A cysteine sits in a loop between helices of the DUF6924 domain-containing protein from Adineta ricciae, with an isoleucine and an asparagine on either side. This region was the target of a helical minibinder of 69 residues.

Target sequence: MQQNNIFLIRTFWGKDTDEEFDCFQARLKSSSDNYYEFVQMGSKEQVNQLPPIEAYEWLKKNTFSEHLGELLVIFDETSSRDGSAVLLRIKPDKSDEHCQTIRSDPSRAWECNANLEICNMDWCEYVDWAGVSGGSLPFRPE

Starting binder: MPRSRFENDEEKRAIFRRLRDRIRREFPGIDMHDVGALLKAYYLRLESEDEGDAAIEEALAAVRRRARR

Predicted starting complex, target first:
Amino acid sequence: MQQNNIFLIRTFWGKDTDEEFDCFQARLKSSSDNYYEFVQMGSKEQVNQLPPIEAYEWLKKNTFSEHLGELLVIFDETSSRDGSAVLLRIKPDKSDEHCQTIRSDPSRAWECNANLEICNMDWCEYVDWAGVSGGSLPFRPE
Amino acid sequence: MPRSRFENDEEKRAIFRRLRDRIRREFPGIDMHDVGALLKAYYLRLESEDEGDAAIEEALAAVRRRARR
Repeated sequence: MQQNNIFLIRTFWGKDTDEEFDCFQARLKSSSDNYYEFVQMGSKEQVNQLPPIEAYEWLKKNTFSEHLGELLVIFDETSSRDGSAVLLRIKPDKSDEHCQTIRSDPSRAWECNANLEICNMDWCEYVDWAGVSGGSLPFRPE
Repeated sequence: MPRSRFENDEEKRAIFRRLRDRIRREFPGIDMHDVGALLKAYYLRLESEDEGDAAIEEALAAVRRRARR
């Protein structure tokens, strides 16, 4: 079975943020329904308030390595305020990329994962793009 | 007897790196981020090296049509 998953970890469970998280998931899923499934991992007790690298380390211990894609998506405190995602690079064989993060509109996450997977874009190109876009990859119009 | 399936993703990735480089040369102003969604469909369908040249040309034709929009 060739199922491509992108893992999602919610690291912010602040009071009254469930609606923001639901909207965030809807934006992720609606933009990616042809190619990827977004799979939430971790309960509040397991992952609340973890920094991104610790969320990744928890994910590594709680899934098989062959199921990890190019990115981990994180809903953090900033996500609860502006709707943006953290995209964490998963590339253990390139230490100067691995576990680096950028922010992105959720609608762009599947595209970023796809372009990295098929070698159409390099990670440094996404880092540069986020930088010139005010710190976050922009909304993906269809 | 022709080879029917890739043995690993490196062979497939090598084909798509060449495709990326051709697209960037042929269409230097194109939005490569936009092109990736189109190319992912071809990436998923490509099952063997024997199909590689035809898949590359089909993908390029699709990019050329996109570039005219």

All structures and binding outcomes were computed, and none was measured. Each round altered the best design so far, called the parent sequence. Replaced residues always belong to the binder.

## Round 1: R24K

R24K altered a helix 1 arginine that formed a salt bridge with target E125 and a hydrogen bond to the target's N120 backbone. The variant was predicted to fall behind the parent sequence. It had no reliable docked structure. Lysine kept the charge, so arginine's reach or its branched hydrogen-bonding group probably mattered.

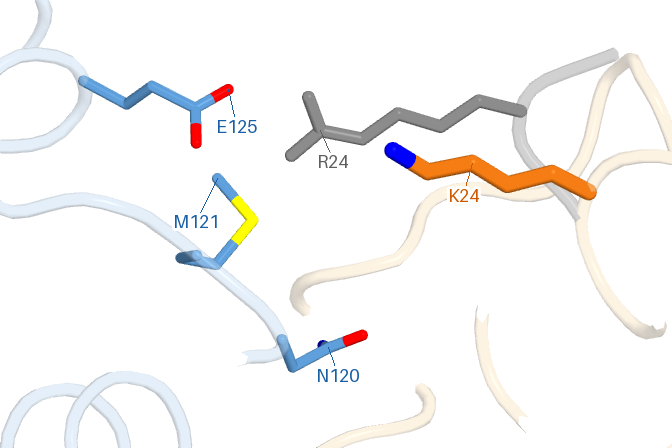
R24K near N120, M121 and E125, with the old side chain gray, the new one orange and target residues blue. Only one of the repeated predictions is pictured each time, with dashes for its possible hydrogen bonds; the discussion ignores those that don't recur across predictions.

## Round 2: R20F, G36V, L39N, A41V

Binder R20 paired with target D122 and touched C119 and N120. In helix 2, G36 grazed target N115, I118 and N120, L39 the latter two, and A41 the target's Y35. Of the parent and this variant, the better predicted binder was the parent. The variant could not be placed confidently. Phenylalanine cannot form a salt bridge, but any of the replacements could have contributed.

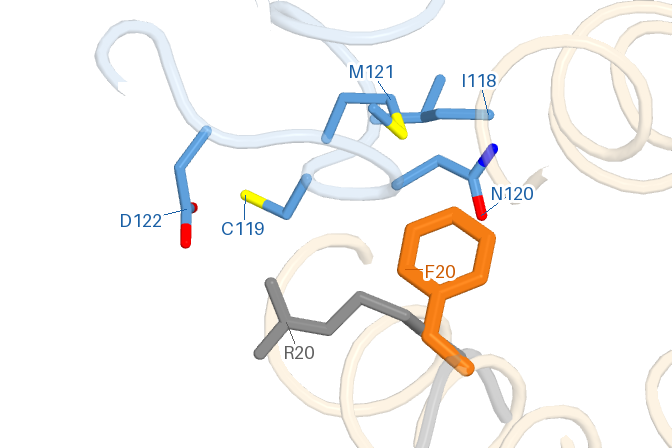
R20F overlaid on the parent's pose, near target I118, C119, N120, M121 and D122.

## Round 3: R13K

Binder R13, in helix 1, reached target E70, C119 and the E117 backbone, close to the like-charged K91. Under R13K, predicted binding was about the same, and the parent was retained. Lysine stayed against C119 and near K91 but lost the salt bridge and hydrogen bond, which suggested that neither was essential here.

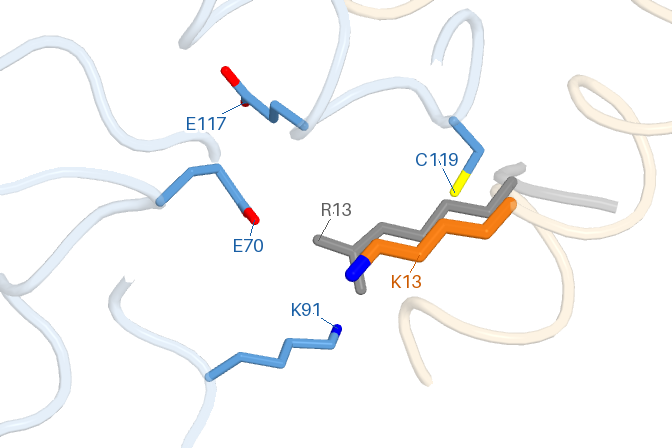
R13K among target E70, K91, E117 and C119.

## Round 4: Y43F

Y43F removed the hydroxyl from a helix 2 tyrosine resting on target I118. The variant's modelled binding was impaired. Its position on the target was uncertain, and the I118 contact did not explain why, since the ring remained.

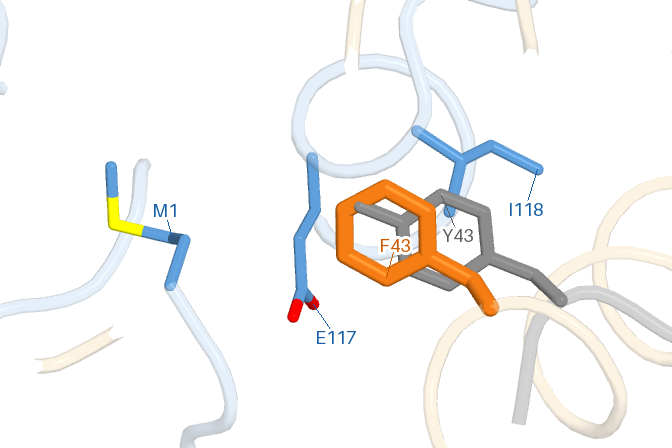
Y43F beside target M1, E117 and I118.

## Round 5: G36L

G36L added a side chain where glycine had only brushed target N115, I118 and N120. The replacement greatly tightened predicted binding, and the variant became the parent sequence.

Leucine nestled against target W110, E111, A114 and N115. Nearby, binder M32 gained contact with target M121, while binder H33 touched E111 and hydrogen-bonded to Y126. Leucine probably filled space that glycine had left empty, burying nonpolar surface, and may also have steadied the helix.

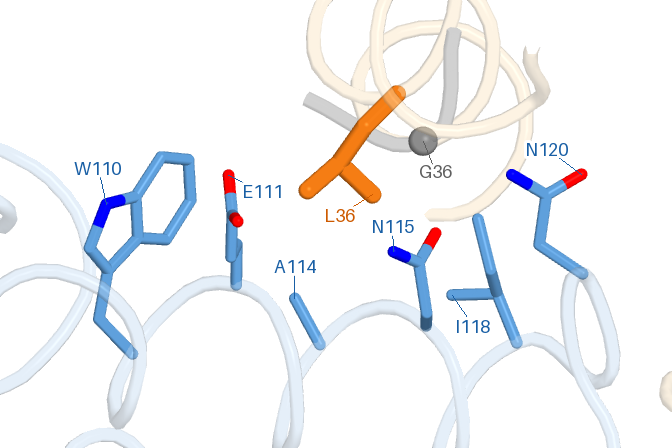
G36L among target W110, E111, A114, N115, I118 and N120.

## Round 6: D34P, L36F

Binder D34 now had no lasting target contact, while L36 lay against the patch around target W110. With D34P and L36F, binding was expected to be far poorer. No dependable complex emerged. The ring may have been too bulky, or proline may have disturbed helix 2.

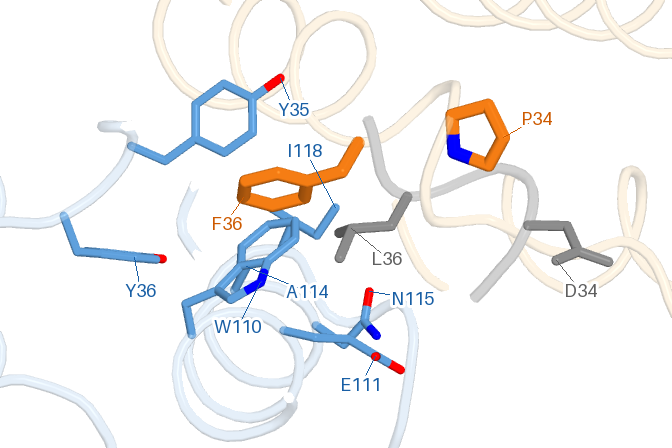
L36F and D34P near target Y35, Y36, W110, E111, A114, N115 and I118.

## Round 7: A41P

A41P replaced a helix 2 alanine that no longer touched the target consistently. The variant was predicted to come out ahead and became the parent. Proline made no steady contact either, but binder L36 gained target I118 and binder Y43 gained E117, while binder M32 lost M121. The effect was presumably indirect, perhaps through a change in helix shape.

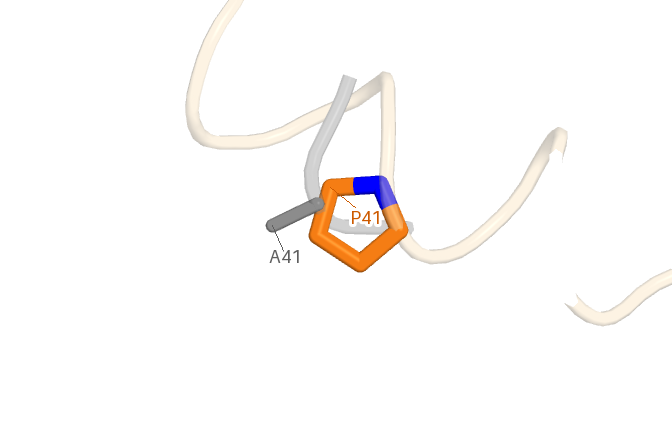
A41P, with no target residue close enough to be drawn.

## Round 8: F6I, R13T, R17K, R20L

Binder F6 lay in a loop, without steady target contact. R13 and R17 flanked target C119, with R13 also pairing with E70 and R20 with D122. The parent was by far the better predicted binder of the two. The variant found no convincing placement, possibly because threonine and leucine could not pair with those acids.

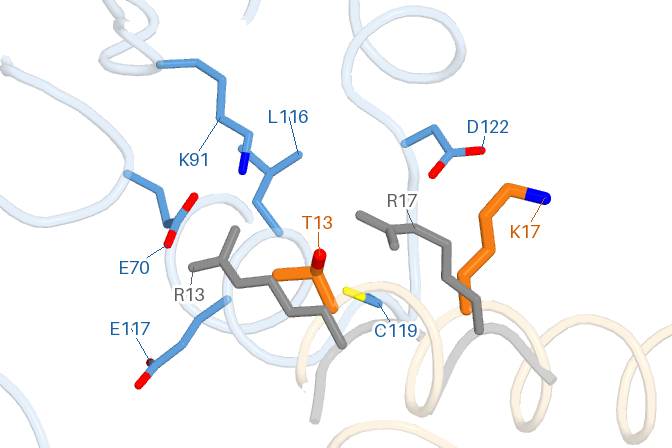
R13T and R17K overlaid on the parent's pose, near target E70, K91, L116, E117, C119 and D122.

## Round 9: R13W, R24F, L39W, K40M

Binder R13, R24 and K40 formed salt bridges with target E70, E125 and E117, respectively. K40 also touched target Y35, Y36 and I118, while L39 skimmed I118 and N120. Under these replacements, computed binding was much worse. The docking was unreliable. Lost charge and added aromatic bulk were both plausible causes.

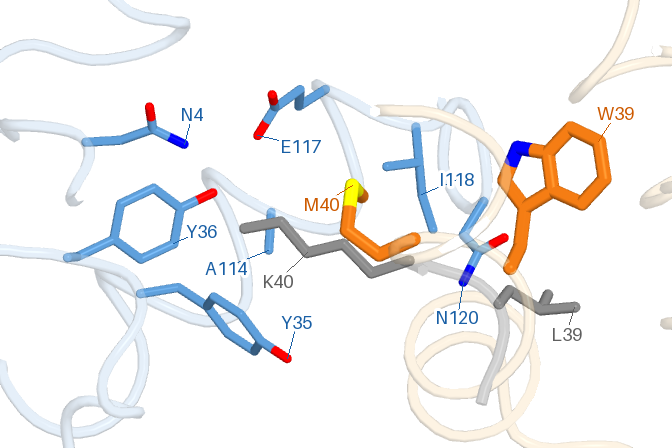
K40M and L39W overlaid on the parent's pose, near target Y35, Y36, A114, E117, I118 and N120.

## Round 10: R13Q, R17H, R20I, H33W

These replacements removed the arginines facing target E70, C119 and D122 and enlarged binder H33, which touched target E111, M121, Y126 and W129. Predicted binding was severely impaired. With no trustworthy pose, the loss of positive charge could not be separated from possible crowding by tryptophan.

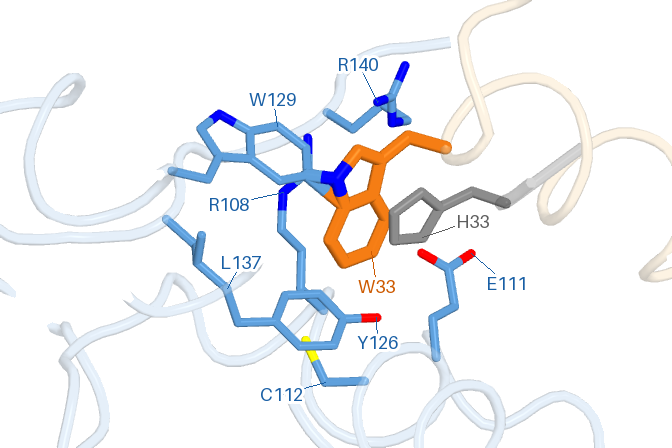
H33W near target R108, E111, C112, Y126, W129 and R140.

## Round 11: R20E, Y43F

Binder R20 paired with target D122, and Y43 now hydrogen-bonded to the target's E117 backbone while resting on E117 and I118. Together, R20E and Y43F greatly loosened predicted binding. The complex was poorly defined. Glutamate would be expected to repel D122, although Y43F had already fared worse alone.

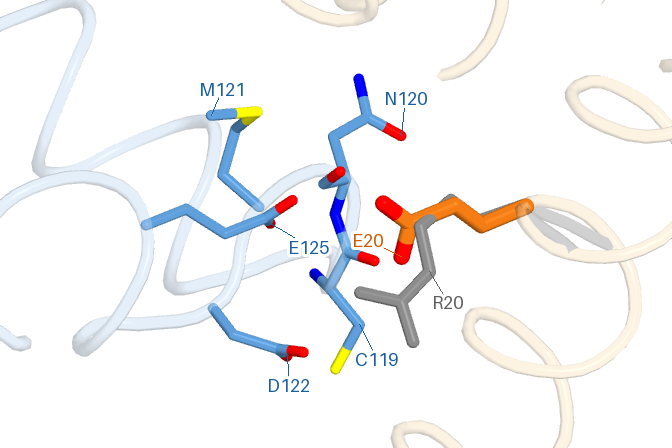
R20E overlaid on the parent's pose, near target C119, N120, M121, D122 and E125.

## Round 12: R24V

R24V put a short nonpolar side chain in place of the partner of target E125. Binding was expected to be far poorer. No credible docked arrangement was found. Together with R24K, this suggested that the position needed both positive charge and arginine's geometry.

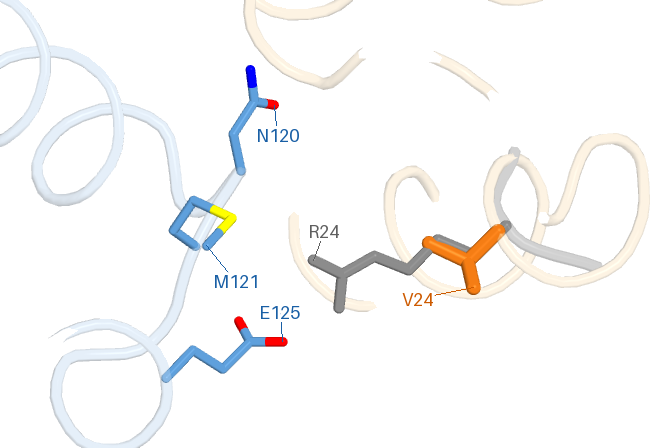
R24V overlaid on the parent's pose, near target N120, M121 and E125.

## Round 13: R13K, G52A

Binder R13 touched target E70 and C119 near K91, whereas G52, in helix 3, had no steady target contact. The variant was predicted to finish ahead, and both replacements were carried forward.

This time lysine kept the E70 salt bridge and C119 contact, bonded to the E117 backbone, and was no longer close to K91. Binder K40 lost its hydrogen bond to target Y36. Alanine stayed off the interface but may have stabilized its helix. R13K alone had been neutral in an earlier parent, so the credit remained unassigned.

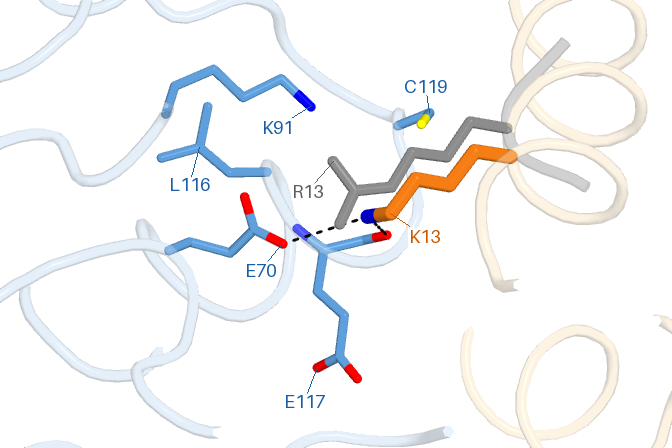
R13K among target E70, K91, L116, E117 and C119.

## Round 14: D9E, E10K, R20L, Y43F

Binder D9 had no regular partner, and E10 paired with target K91 near D93. R20 still engaged target N120 and D122, and Y43 engaged E117 and I118. Of the two sequences, the parent was the much better predicted binder. The variant's placement was unresolved. Lost salt bridges and the missing tyrosine hydroxyl could each have played a part.

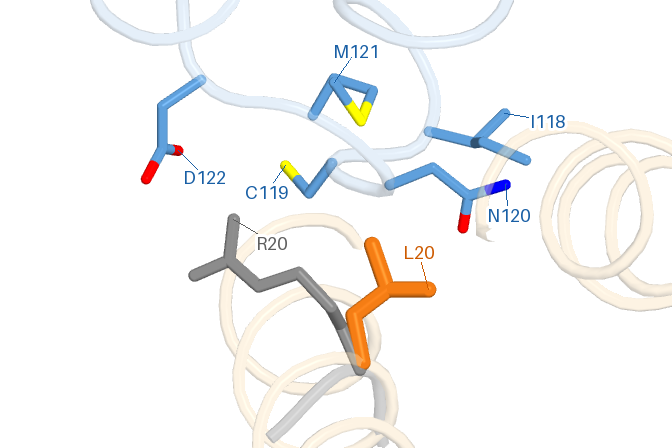
R20L overlaid on the parent's pose, near target I118, C119, N120, M121 and D122.

## Round 15: M32Q

Binder M32, in helix 2, leaned on target N120. Under M32Q, modelled binding was worse. Glutamine hydrogen-bonded to N120 and touched M121, but neighboring binder H33 traded its packing with target E111 and M121 and its bond to Y126 for a bond to E111. The new polar contacts apparently did not repay the lost packing.

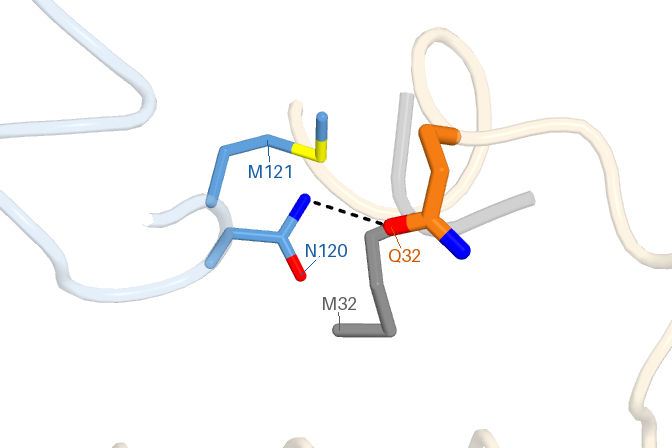
M32Q beside target N120 and M121.

## Round 16: R20K, R24V, Y43M, L44H

Binder R20 and R24 paired with target D122 and E125, while Y43 lay on target E117 and I118, and L44 on Y35. The variant's predicted binding was badly impaired. It lacked a well-defined pose. R24V had been very costly alone, so little could be inferred about the others.

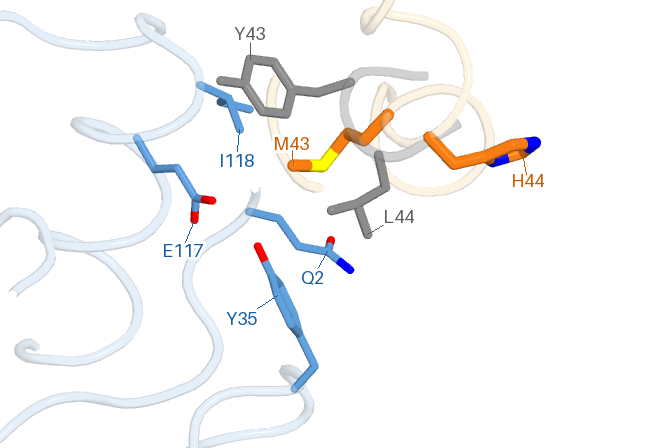
Y43M and L44H overlaid on the parent's pose, near target Q2, Y35, E117 and I118.

## Round 17: S4E, H33S, K40M, I56V

Binder S4, in a loop, and I56, in helix 3, had no steady target contacts. H33 touched target E111, M121 and Y126, while K40 by now touched only Y35. The replacements together tightened predicted binding, and all were kept.

Serine hydrogen-bonded to target E111, and methionine spread across Y35, A114 and I118. Binder R20 gained a bond to the target's N120 backbone, Y43 lost its bond to E117, and E4 and V56 stayed off the interface. Methionine plausibly suited this nonpolar patch once lysine's salt bridge was gone, but K40M was never tried alone and had also appeared in the losing variant of round 9.

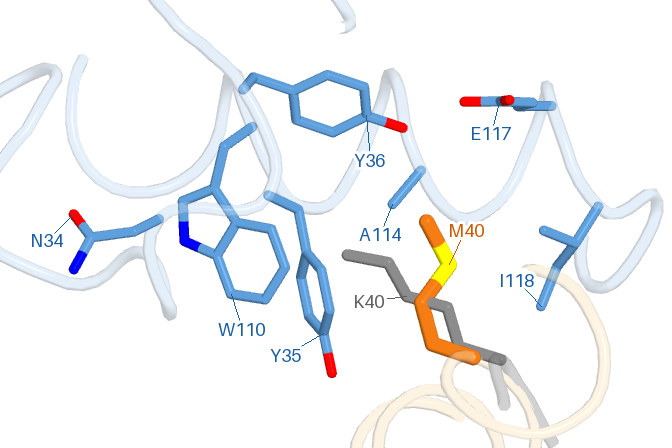
K40M among target N34, Y35, Y36, W110, A114, E117 and I118.

## The resulting design

The best design combined S4E, R13K, H33S, G36L, K40M, A41P, G52A and I56V. Its interface was modelled with confidence, and it was predicted to bind far better than the starting binder.

Final sequence: MPRERFENDEEKKAIFRRLRDRIRREFPGIDMSDVLALLMPYYLRLESEDEADAAVEEALAAVRRRARR

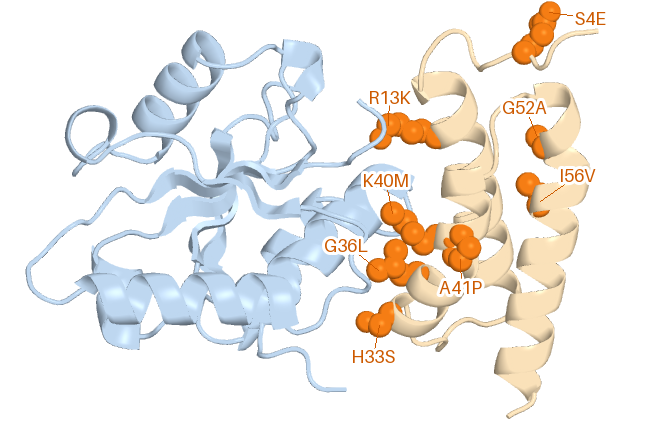
The final complex, with the target pale blue, the binder pale orange and side chains that differ from the start as orange spheres.

The predictions favored positive charge along binder helix 1, facing the acids around target C119. Position 24 preferred arginine for E125, and position 13 accepted lysine or arginine for E70. R20, paired with D122, and R17, against C119, were retained, though neither was replaced alone.

On helix 2, the predictions favored nonpolar packing, most clearly leucine at 36 against target W110 and A114. Methionine was preferred to glutamine at 32, and tyrosine to phenylalanine at 43 beside target I118. Proline at 41 appeared to help indirectly, while S33, M40 and L44 fitted without individual evidence. The changes to avoid, by these predictions, were replacing R24, removing the Y43 hydroxyl, making position 32 a glutamine, and stripping several positive charges from helix 1 at once.